Mutating a helical minibinder against a Methanobrevibacter zinc ribbon domain-containing protein

The site on this zinc ribbon domain-containing protein posed a problem of mixed chemistry. Acidic strands and an acidic helix bordered loops in which greasy side chains lay among basic ones, so a binder had to cover nonpolar surface while meeting charges of both signs. All structures and binding effects described here were computed, not measured.

Target sequence: MGIFDKFKESAEVGKNAKWRIGAAPTVVILNDDYMNLKMGGKEIRIFYKDIQQIEQALYNIEIKTITNKYTLTPMRIKGGVDLADELHSQILEKIHEQKVQQNDAQVTSDNDENTAYFCGNCGQKLEPNENFCPKCGTKTRKI

Starting binder, 64 residues: SEVARLIRRLLRKVRNASLEEMKRIIREFEDEVDELIEDKRRRRAIYDVVWDALVDLYRRKRRQ

The two are predicted to dock like this:
């Protein structure tokens, strides 16, 4: 994947800095196996298989890995909720593609219309109303 | 004052809205602010006032 191709009108979300993490303008690039978050000379790579939970709440997309949490917020004011809906959907599609390839990828979320819940401990699919995993008993996050 | 009225109307409308209705109401609010305020910096400041509150409300509604 060539970074120099970012000047082309590609299908990639976040070709420009349409997002921010805190105060840092952030370019989001969705590659096949991972997403890049580029901020002022800093780059974060998040493999879709390492995402434990992704939550969209209006303008915010929260991505939790085992070690970190990232909150993406649109830079654009008008239509920002729609941008968040679109990016969230695209990330979920990438996560789903990884599960089809691997049979046993785990993804957690607390919105059952836009996300699927899975237990981070055992991989059991969770119902949105469950506070504890029915298989292993681990407390789930339901907020 | 006009901005404050828009914000109060927004919060009143979203209080009892479903999650999808909430998104629609927010789009209407964005259009109203766009019509009222030409300056992009002032529009951003208005959104910054309400942004966190709307996210918090959305999360509370989703949990119910």
């Amino acid at each position: 994947m060539g970074i120099f191709d970012k000047f082309k009108e590609s299908a990639e979300v976040g070709k420009n800095a349409k997002w921010r993490i805190g105060a840092a303008p952030t370019v989001v690039i969705l590659n096949d196996d991972y997403m890049n978050l580029k901020m002022g000379g800093k780059e974060i790579r998040i493999f879709y298989k390492d995402i434990q939970q992704i939550e969209q709440a209006l303008y915010n997309i929260e991505i939790k890995t085992i070690t970190n949490k990232y909150t993406l917020t649109p830079m654009r004011i008008k239509g920002g909720v729609d941008l968040a809906d679109e990016l969230h959907s695209q990330i979920l599609e990438k996560i789903h593609e990884q599960k089809v390839q691997q049979n046993d990828a785990q993804v957690t979320s607390d919105n059952d219309e836009n996300t699927a819940y899975f237990c981070g401990n055992c991989g059991q699919k969770l119902e949105p109303n469950e506070n504890f995993c029915p298989k292993c008993g681990t407390k789930t996050r339901k907020i | 004052s006009e901005v404050a009225r828009l914000i109060r109307r927004l919060l009143r409308k979203v209080r009892n809205a479903s999650l999808e209705e909430m998104k629609r109401i927010i789009r209407e609010f964005e259009d109203e602010v766009d019509e009222l305020i030409e300056d992009k910096r002032r529009r951003r400041a208005i959104y910054d006032v309400v942004w966190d509150a709307l996210v918090d409300l959305y999360r509370r509604k989703r949990r119910q």

Each variant was made from the best design so far, called the reference, and compared with it. Target residues are labelled as such; all others belong to the binder.

Variant 1 combined p.Lys23Glu, p.Arg44Glu and p.Leu54Ile. Lys23, in helix 2, had lain against target Val81 and paired with target Asp85. In helix 3, Arg44 had hydrogen-bonded to the backbone of target Met75 and touched target Ile77, close to the like charge of target Arg20; Leu54 had grazed target Leu58 and Tyr59. Carrying these mutations, the binder was greatly impaired in predicted binding. It could not be placed reliably, but repulsion between Glu23 and target Asp85 was a plausible contributor.

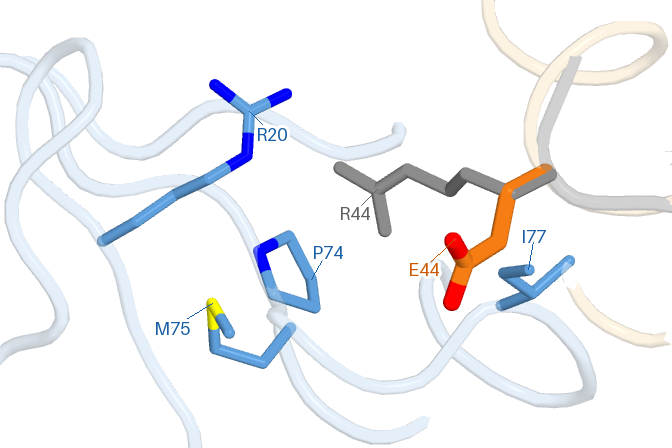
The p.Arg44Glu mutation, overlaid on the reference pose near target Arg20, Met75 and Ile77, with the old side chain gray, the new one orange and target residues blue. Dashes in these pictures mark polar contacts in a single prediction; a bond that most other predictions lack is treated as absent in the text.

Variant 2 combined p.Arg27Ala, p.Arg59Lys and p.Arg62Ala. Arg27, in helix 2, had paired with target Asp82. Late in helix 3, Arg59 had bridged target Glu55 and Glu62, while Arg62 engaged target Glu55 and the backbone of target Gln56. Of the two, reference and variant, the better predicted binder was the reference. The variant's placement was uncertain, though neither alanine could have kept a salt bridge.

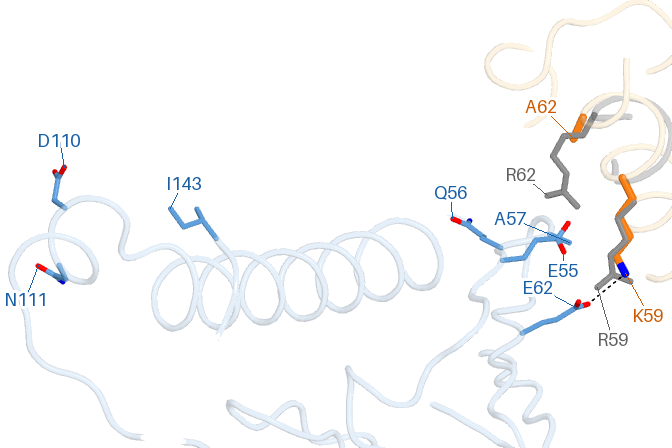
The p.Arg62Ala and p.Arg59Lys mutations beside target Glu55, Gln56, Ala57 and Glu62.

Variant 3 combined p.Arg27Lys, p.Glu30Arg and p.Lys40Leu. Arg27 had faced target Asp82, and Lys40 had only brushed target Ile77. Glu30, in helix 2, had rested on target Lys78 and hydrogen-bonded to the backbone of target Gly79. Scoring suggested much poorer binding. No dependable complex emerged; Arg30 probably forfeited the hydrogen bond and brought positive charge up to target Lys78.

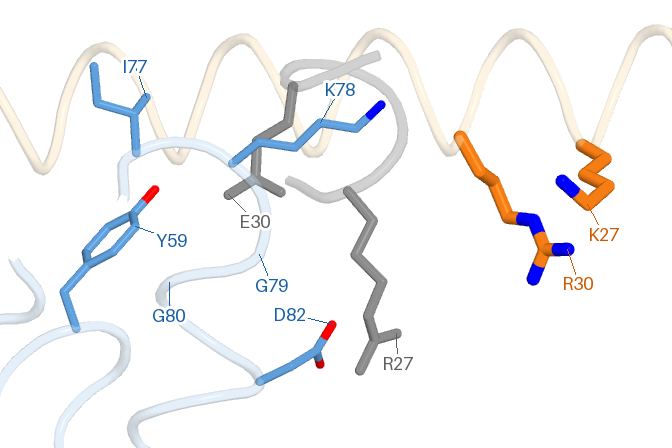
The p.Glu30Arg and p.Arg27Lys mutations, overlaid on the reference pose near target Lys78, Gly79 and Asp82.

Variant 4 combined p.Arg27Asn, p.Trp51Tyr and p.Arg62His. The arginines had paired with target Asp82 and Glu55, respectively, and Trp51, midway along helix 3, had lain against target Tyr59 and Thr73. The binder was expected to bind less tightly. Its new contacts were unresolved, but asparagine and mostly neutral histidine seemed poor substitutes opposite acids.

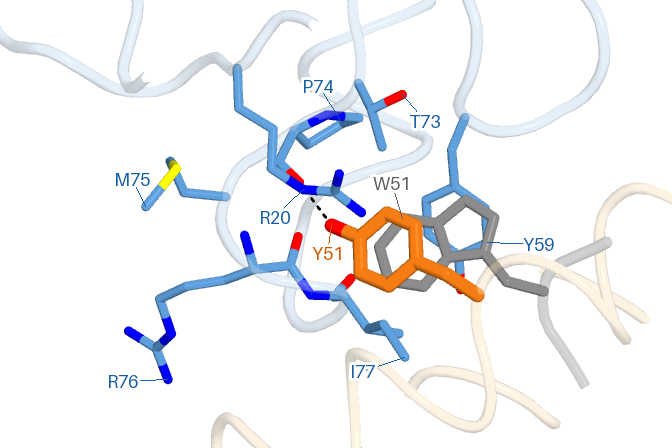
The p.Trp51Tyr mutation near target Tyr59, Thr73 and Pro74.

Variant 5 combined p.Lys40Tyr, p.Leu54Ile and p.Arg62His. Lys40 and Leu54 had made only glancing contacts, whereas Arg62 had held target Glu55 and Gln56. As a result of the mutations, predicted affinity decreased sharply. No trustworthy pose was found. Besides the likely loss of a salt bridge, β-branched isoleucine may have suited the helix less well than leucine.

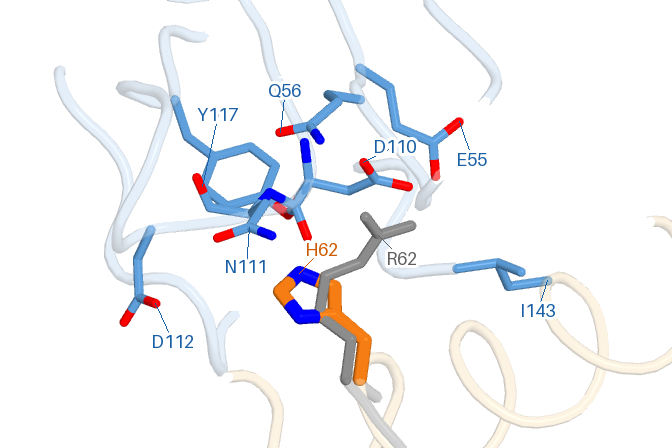
The p.Arg62His mutation, overlaid on the reference pose beside target Glu55 and Gln56.

Variant 6 combined p.Lys40Tyr, p.Tyr58His and p.Arg62Leu. In helix 3, Lys40 had skimmed target Ile77, Tyr58 had covered target Ala57 and Leu58, and Arg62 had paired with target Glu55. When binding was examined, the result was a predicted loss relative to the reference. The arrangement remained unclear; smaller, more polar histidine presumably covered the nonpolar patch less well, and leucine offered the acid no partner.

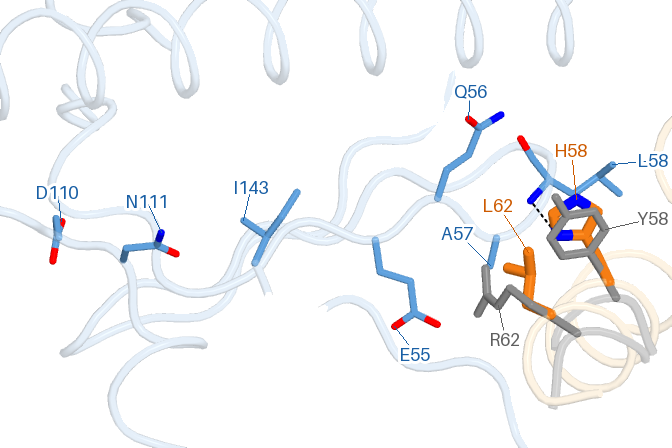
The p.Arg62Leu and p.Tyr58His mutations near target Glu55, Ala57 and Leu58.

Variant 7 combined p.Lys23Glu, p.Asp31Glu and p.Arg43Met. Lys23 had paired with target Asp85, and Asp31, also in helix 2, with target Lys78; Arg43, in helix 3, had hardly reached target Ile77. Carrying these mutations, the binder was severely impaired in modelled binding. It had no well-defined position. The charge reversal shared with variant 1 was the leading suspect, although it was never tested alone.

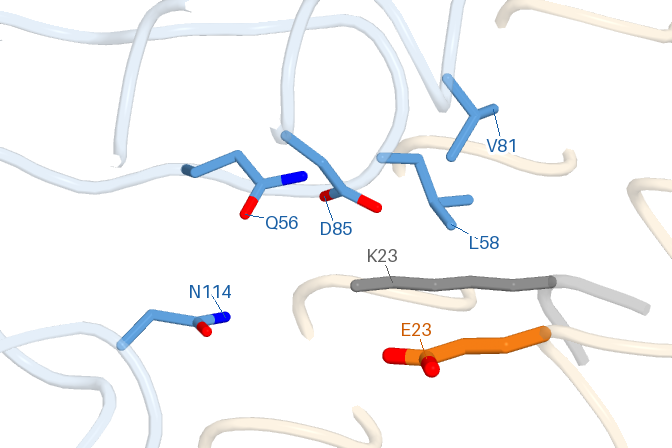
The p.Lys23Glu mutation, overlaid on the reference pose near target Val81 and Asp85.

Variant 8 combined p.Glu30Arg, p.Trp51Leu and p.Arg62Trp. Glu30 had met target Lys78 and Gly79, Trp51 target Tyr59 and Thr73, and Arg62 target Glu55 and Gln56. Of the two designs, the reference was by far the better predicted binder. The variant could not be positioned with confidence, and any of these changes, spread across the interface, might have been responsible.

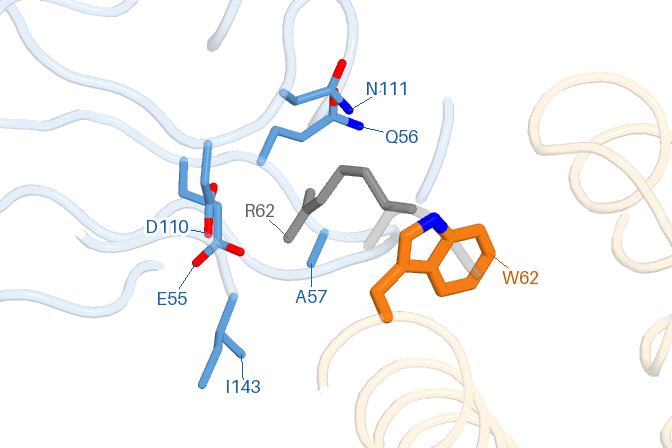
The p.Arg62Trp mutation, overlaid on the reference pose beside target Glu55, Gln56 and Ala57.

Variant 9 combined p.Arg27Pro, p.Arg44Glu and p.Arg59Phe. Arg27 had paired with target Asp82, Arg44 had touched target Met75 and Ile77, and Arg59 had lain over target Ala57 while bridging target Glu55 and Glu62. Scoring suggested far poorer binding. No reliable contacts could be read. Proline probably distorted helix 2, and phenylalanine had no polar group for the glutamates.

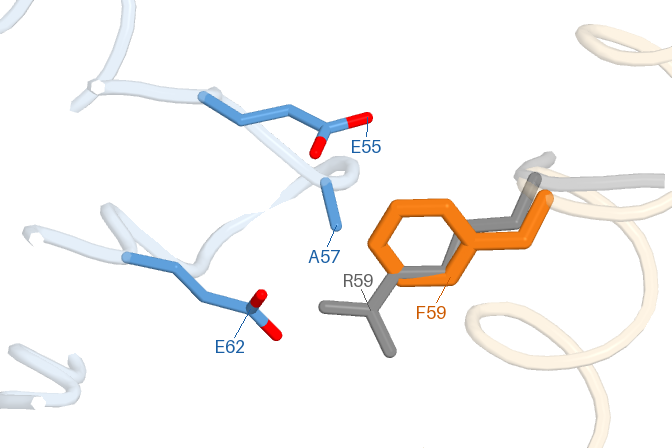
The p.Arg59Phe mutation near target Glu55, Ala57 and Glu62.

Variant 10 combined p.Asp34Glu, p.Glu38Ser and p.Arg44Met. Asp34, in helix 2, had paired with target Lys78, and Glu38, in the following loop, had no lasting partner. Arg44 had touched target Met75 and Ile77 near target Arg20. With these mutations, the binder was expected to bind more tightly, and it became the reference. Glu34 kept the salt bridge, and Ser38 stayed clear of the target. Met44, Tyr47 and Asp48 settled against target Arg76, with Asp48 forming a salt bridge, while Trp51 left target Thr73 and Arg59 released target Glu55. Removing positive charge near the target's arginines may have helped, though no mutation was isolated.

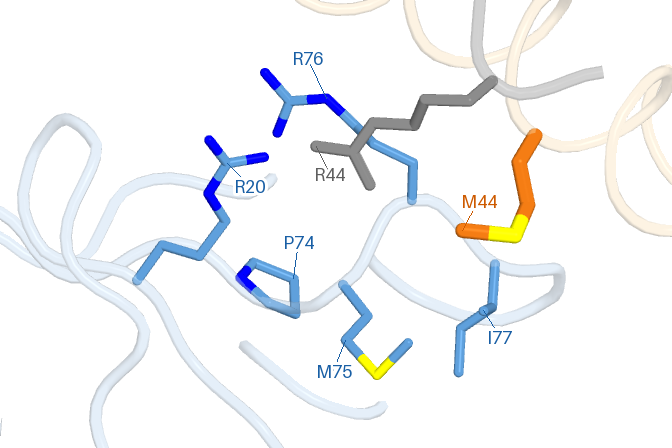
The p.Arg44Met mutation near target Arg20, Arg76 and Ile77.

Variant 11 combined p.Met44Glu, p.Trp51Gln and p.Arg62Lys. Met44 had rested on target Arg76, Trp51 had spanned target Tyr59, Pro74, Met75 and Arg76, and Arg62 had held target Glu55 and Gln56. Predicted affinity held at about the same level, and the reference stayed. Glu44 only grazed target Arg76, Gln51 retained just target Tyr59, and Lys62 had no steady partner. These thinner contacts did not explain the parity, but Glu44 was evidently tolerable here, so it could not simply be blamed for variants 1 and 9.

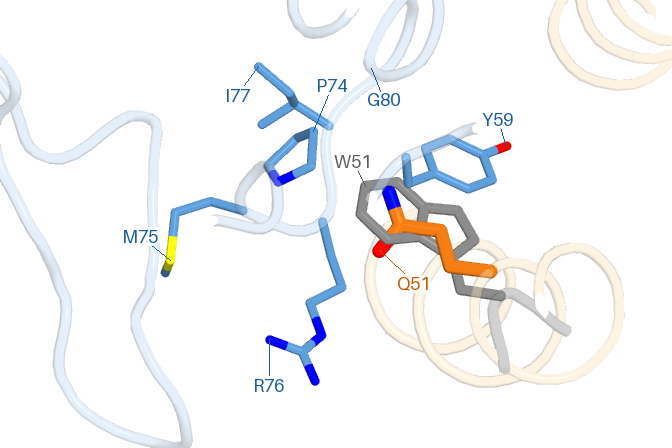
The p.Trp51Gln mutation near target Tyr59, Pro74, Met75 and Arg76.

Variant 12 combined p.Lys23Tyr, p.Trp51Ile and p.Tyr58Leu. Lys23 had engaged target Val81 and Asp85, Trp51 target Tyr59 and the Pro74–Arg76 stretch, and Tyr58 target Ala57 and Leu58. The computed result for binding was a large loss relative to the reference. No credible pose was obtained. Losing a salt bridge and both aromatic surfaces at once may have been too much.

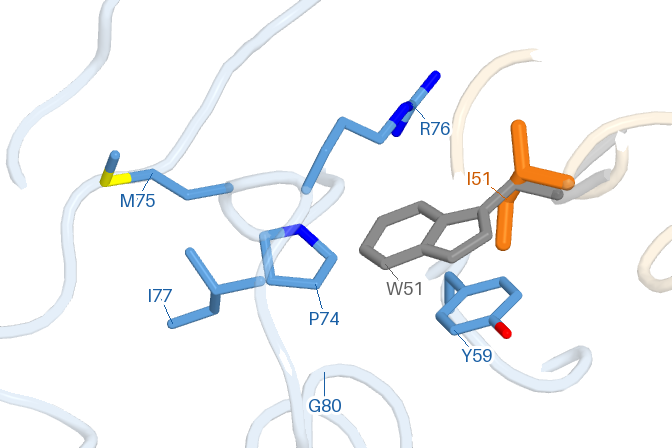
The p.Trp51Ile mutation, overlaid on the reference pose near target Tyr59, Pro74 and Arg76.

Variant 13 combined p.Met44Arg, p.Tyr47Arg and p.Tyr58Pro, all in helix 3. Met44 had touched target Arg76, Tyr47 target Arg76 and Ile77, and Tyr58 target Ala57 and Leu58. Carrying these mutations, the binder was heavily impaired in predicted binding. Its orientation was undetermined. The arginines probably repelled the basic loop, and proline may have kinked the helix.

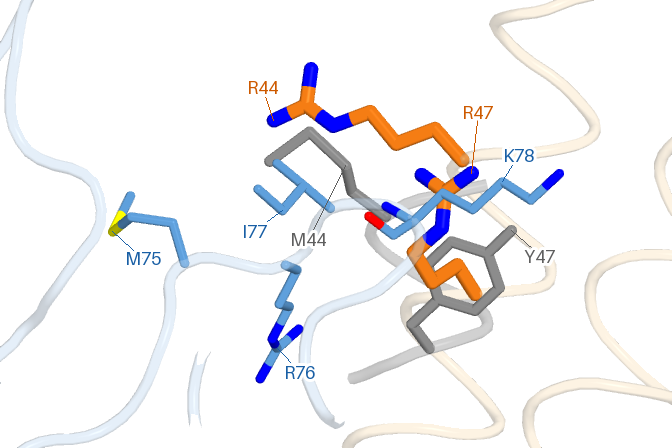
The p.Tyr47Arg and p.Met44Arg mutations near target Arg76, Ile77 and Lys78.

Variant 14 combined p.Glu30Gln, p.Tyr47Val and p.Arg62Lys. Glu30 had met target Lys78 and Gly79, Tyr47 had covered target Arg76 and Ile77, and Arg62 had paired with target Glu55. Of the two designs, the better predicted binder was the reference, by a wide margin. The complex was poorly defined. Since variant 11 had tolerated Lys62, suspicion fell on the lost charge at position 30 or the lost ring at 47.

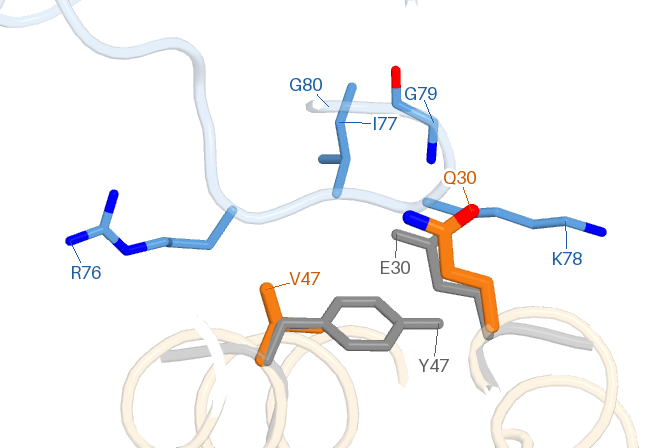
The p.Glu30Gln and p.Tyr47Val mutations, overlaid on the reference pose along target Arg76 to Gly80.

Variant 15 combined p.Arg27Ala, p.Glu34Lys and p.Val55Ile. Arg27 had paired with target Asp82 and Glu34 with target Lys78; Val55, in helix 3, had touched target Tyr59 and Asn60. Scoring suggested much poorer binding. The binder found no convincing position, plausibly because one salt bridge was deleted and the other turned into a repulsion.

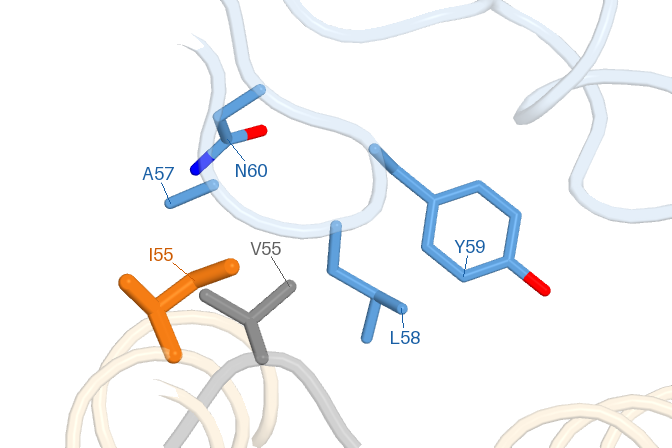
The p.Val55Ile mutation near target Leu58, Tyr59 and Asn60.

Variant 16 combined p.Leu54Met, p.Val55Thr and p.Arg59Tyr. Leu54 had leaned on target Tyr59, Val55 on target Tyr59 and Asn60, and Arg59, by then, only on target Ala57. With these mutations, the binder was expected to bind far more tightly, and it became the reference. Binder Tyr59 lay on target Ala57 and hydrogen-bonded to target Asn60 and Glu62, while Met54 and Thr55 merely brushed target Leu58 and Tyr59. Leu19 and Met22 gained contact with target Leu58, and Lys23 left target Val81 and hydrogen-bonded to target Gln56. Met44 and Tyr47 withdrew from target Arg76. A ring bearing a hydroxyl, which phenylalanine had lacked, plausibly suited this partly polar strand surface, but the mutations could only be credited together.

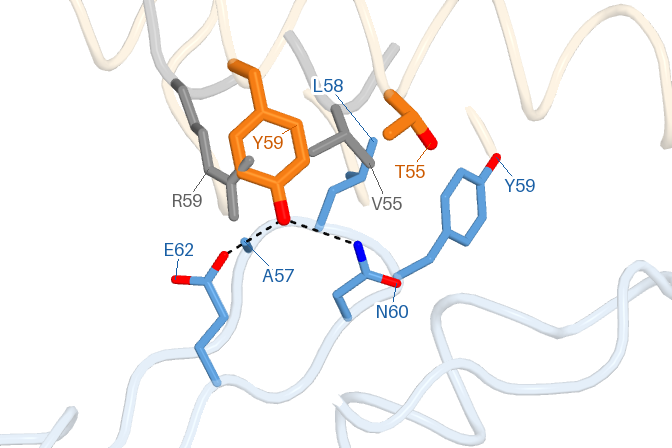
The p.Arg59Tyr and p.Val55Thr mutations near target Ala57, Tyr59, Asn60 and Glu62.

Variant 17 combined p.Arg42Glu, p.Trp51Gln and p.Arg62Lys. Arg42, in helix 3, had no steady target partner, Trp51 had spanned target Tyr59 and Pro74–Arg76, and Arg62 had bridged target Glu55 and Glu62. As a result of the mutations, predicted affinity fell steeply. Glu42 stayed off the target, Gln51 kept only target Tyr59, and Lys62 only target Glu55. Tyr47 and Asp48 gained packing on the loop, but the salt bridges of Glu34 and Asp52 vanished, as did the hydrogen bond from binder Tyr59 to target Asn60. Variant 11 had tolerated Gln51 and Lys62, so either this reference depended more on the original residues or Glu42 acted indirectly.

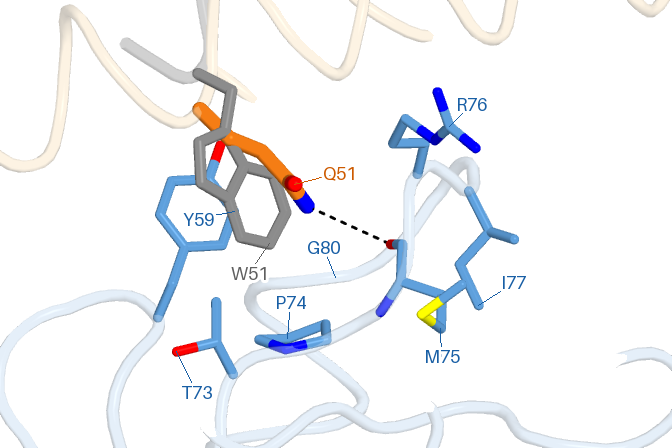
The p.Trp51Gln mutation beside target Tyr59, Pro74 and Arg76.

Variant 18 combined p.Ala4Met, p.Met44Glu and p.Trp51Gln. Ala4, in helix 1, had made no lasting target contact, Met44 had touched target Ile77, and Trp51 had covered target Tyr59 and Pro74–Arg76. The predicted result for binding was a loss relative to the reference. Met4 remained outside the interface, Glu44 rested on target Arg76, and Gln51 touched target Tyr59 and hydrogen-bonded to the backbone of target Pro74. Despite some new packing, the salt bridges of Glu34 and Asp48 disappeared, along with the bond from Lys23 to target Gln56. The tryptophan may have steadied the surrounding contacts in this reference.

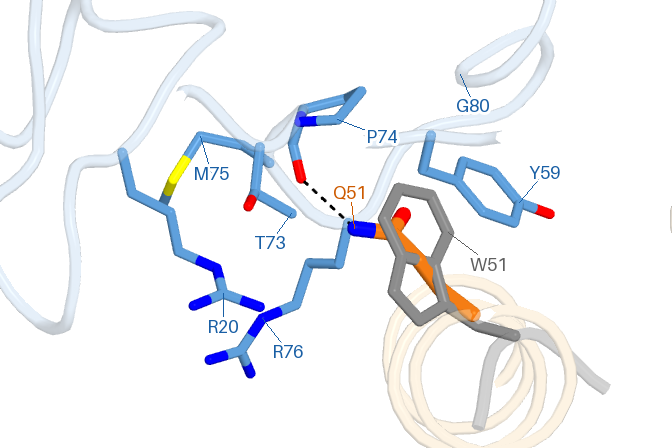
The p.Trp51Gln mutation near target Tyr59, Pro74 and Met75.

The best design overall was variant 16, which carried p.Asp34Glu, p.Glu38Ser, p.Arg44Met, p.Leu54Met, p.Val55Thr and p.Arg59Tyr. It was predicted to bind far better than the starting design, with a confidently modelled interface.

Final sequence: SEVARLIRRLLRKVRNASLEEMKRIIREFEDEVEELISDKRRRMAIYDVVWDAMTDLYYRKRRQ

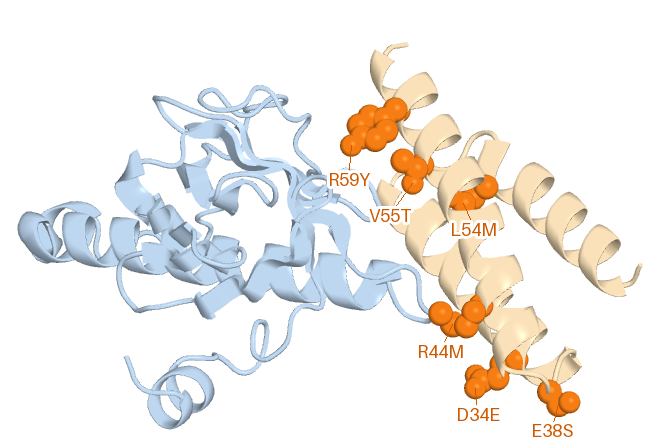
The final complex, with the target pale blue, the binder pale orange and side chains that differ from the start as orange spheres.

For this target, the predictions favored charges matched to each part of the site. Basic Lys23 and Arg27 faced target Asp82 and Asp85, and Arg62 faced target Glu55 and Glu62. Acidic Glu30, Asp31 and Glu34 surrounded target Lys78, while Asp48 and Asp52 paired with target Arg76. They also favored broad nonpolar cover: Leu19, Met22, Ile26 and Tyr58 around target Leu58, Trp51 across target Tyr59 and Pro74–Arg76, and uncharged Met44 and Tyr47 along the basic loop. At binder position 59, the favored residue was tyrosine, able both to pack and to hydrogen-bond.

The predictions disfavored designs with reversed charges at 23, 30 or 34, a replaced Arg27, added arginines facing the basic loop, or proline within a helix. Smaller side chains at 47, 51 and 58 also accompanied losses, apart from one tolerated Gln51. Because mutations always came in groups, each single-position preference remained an inference.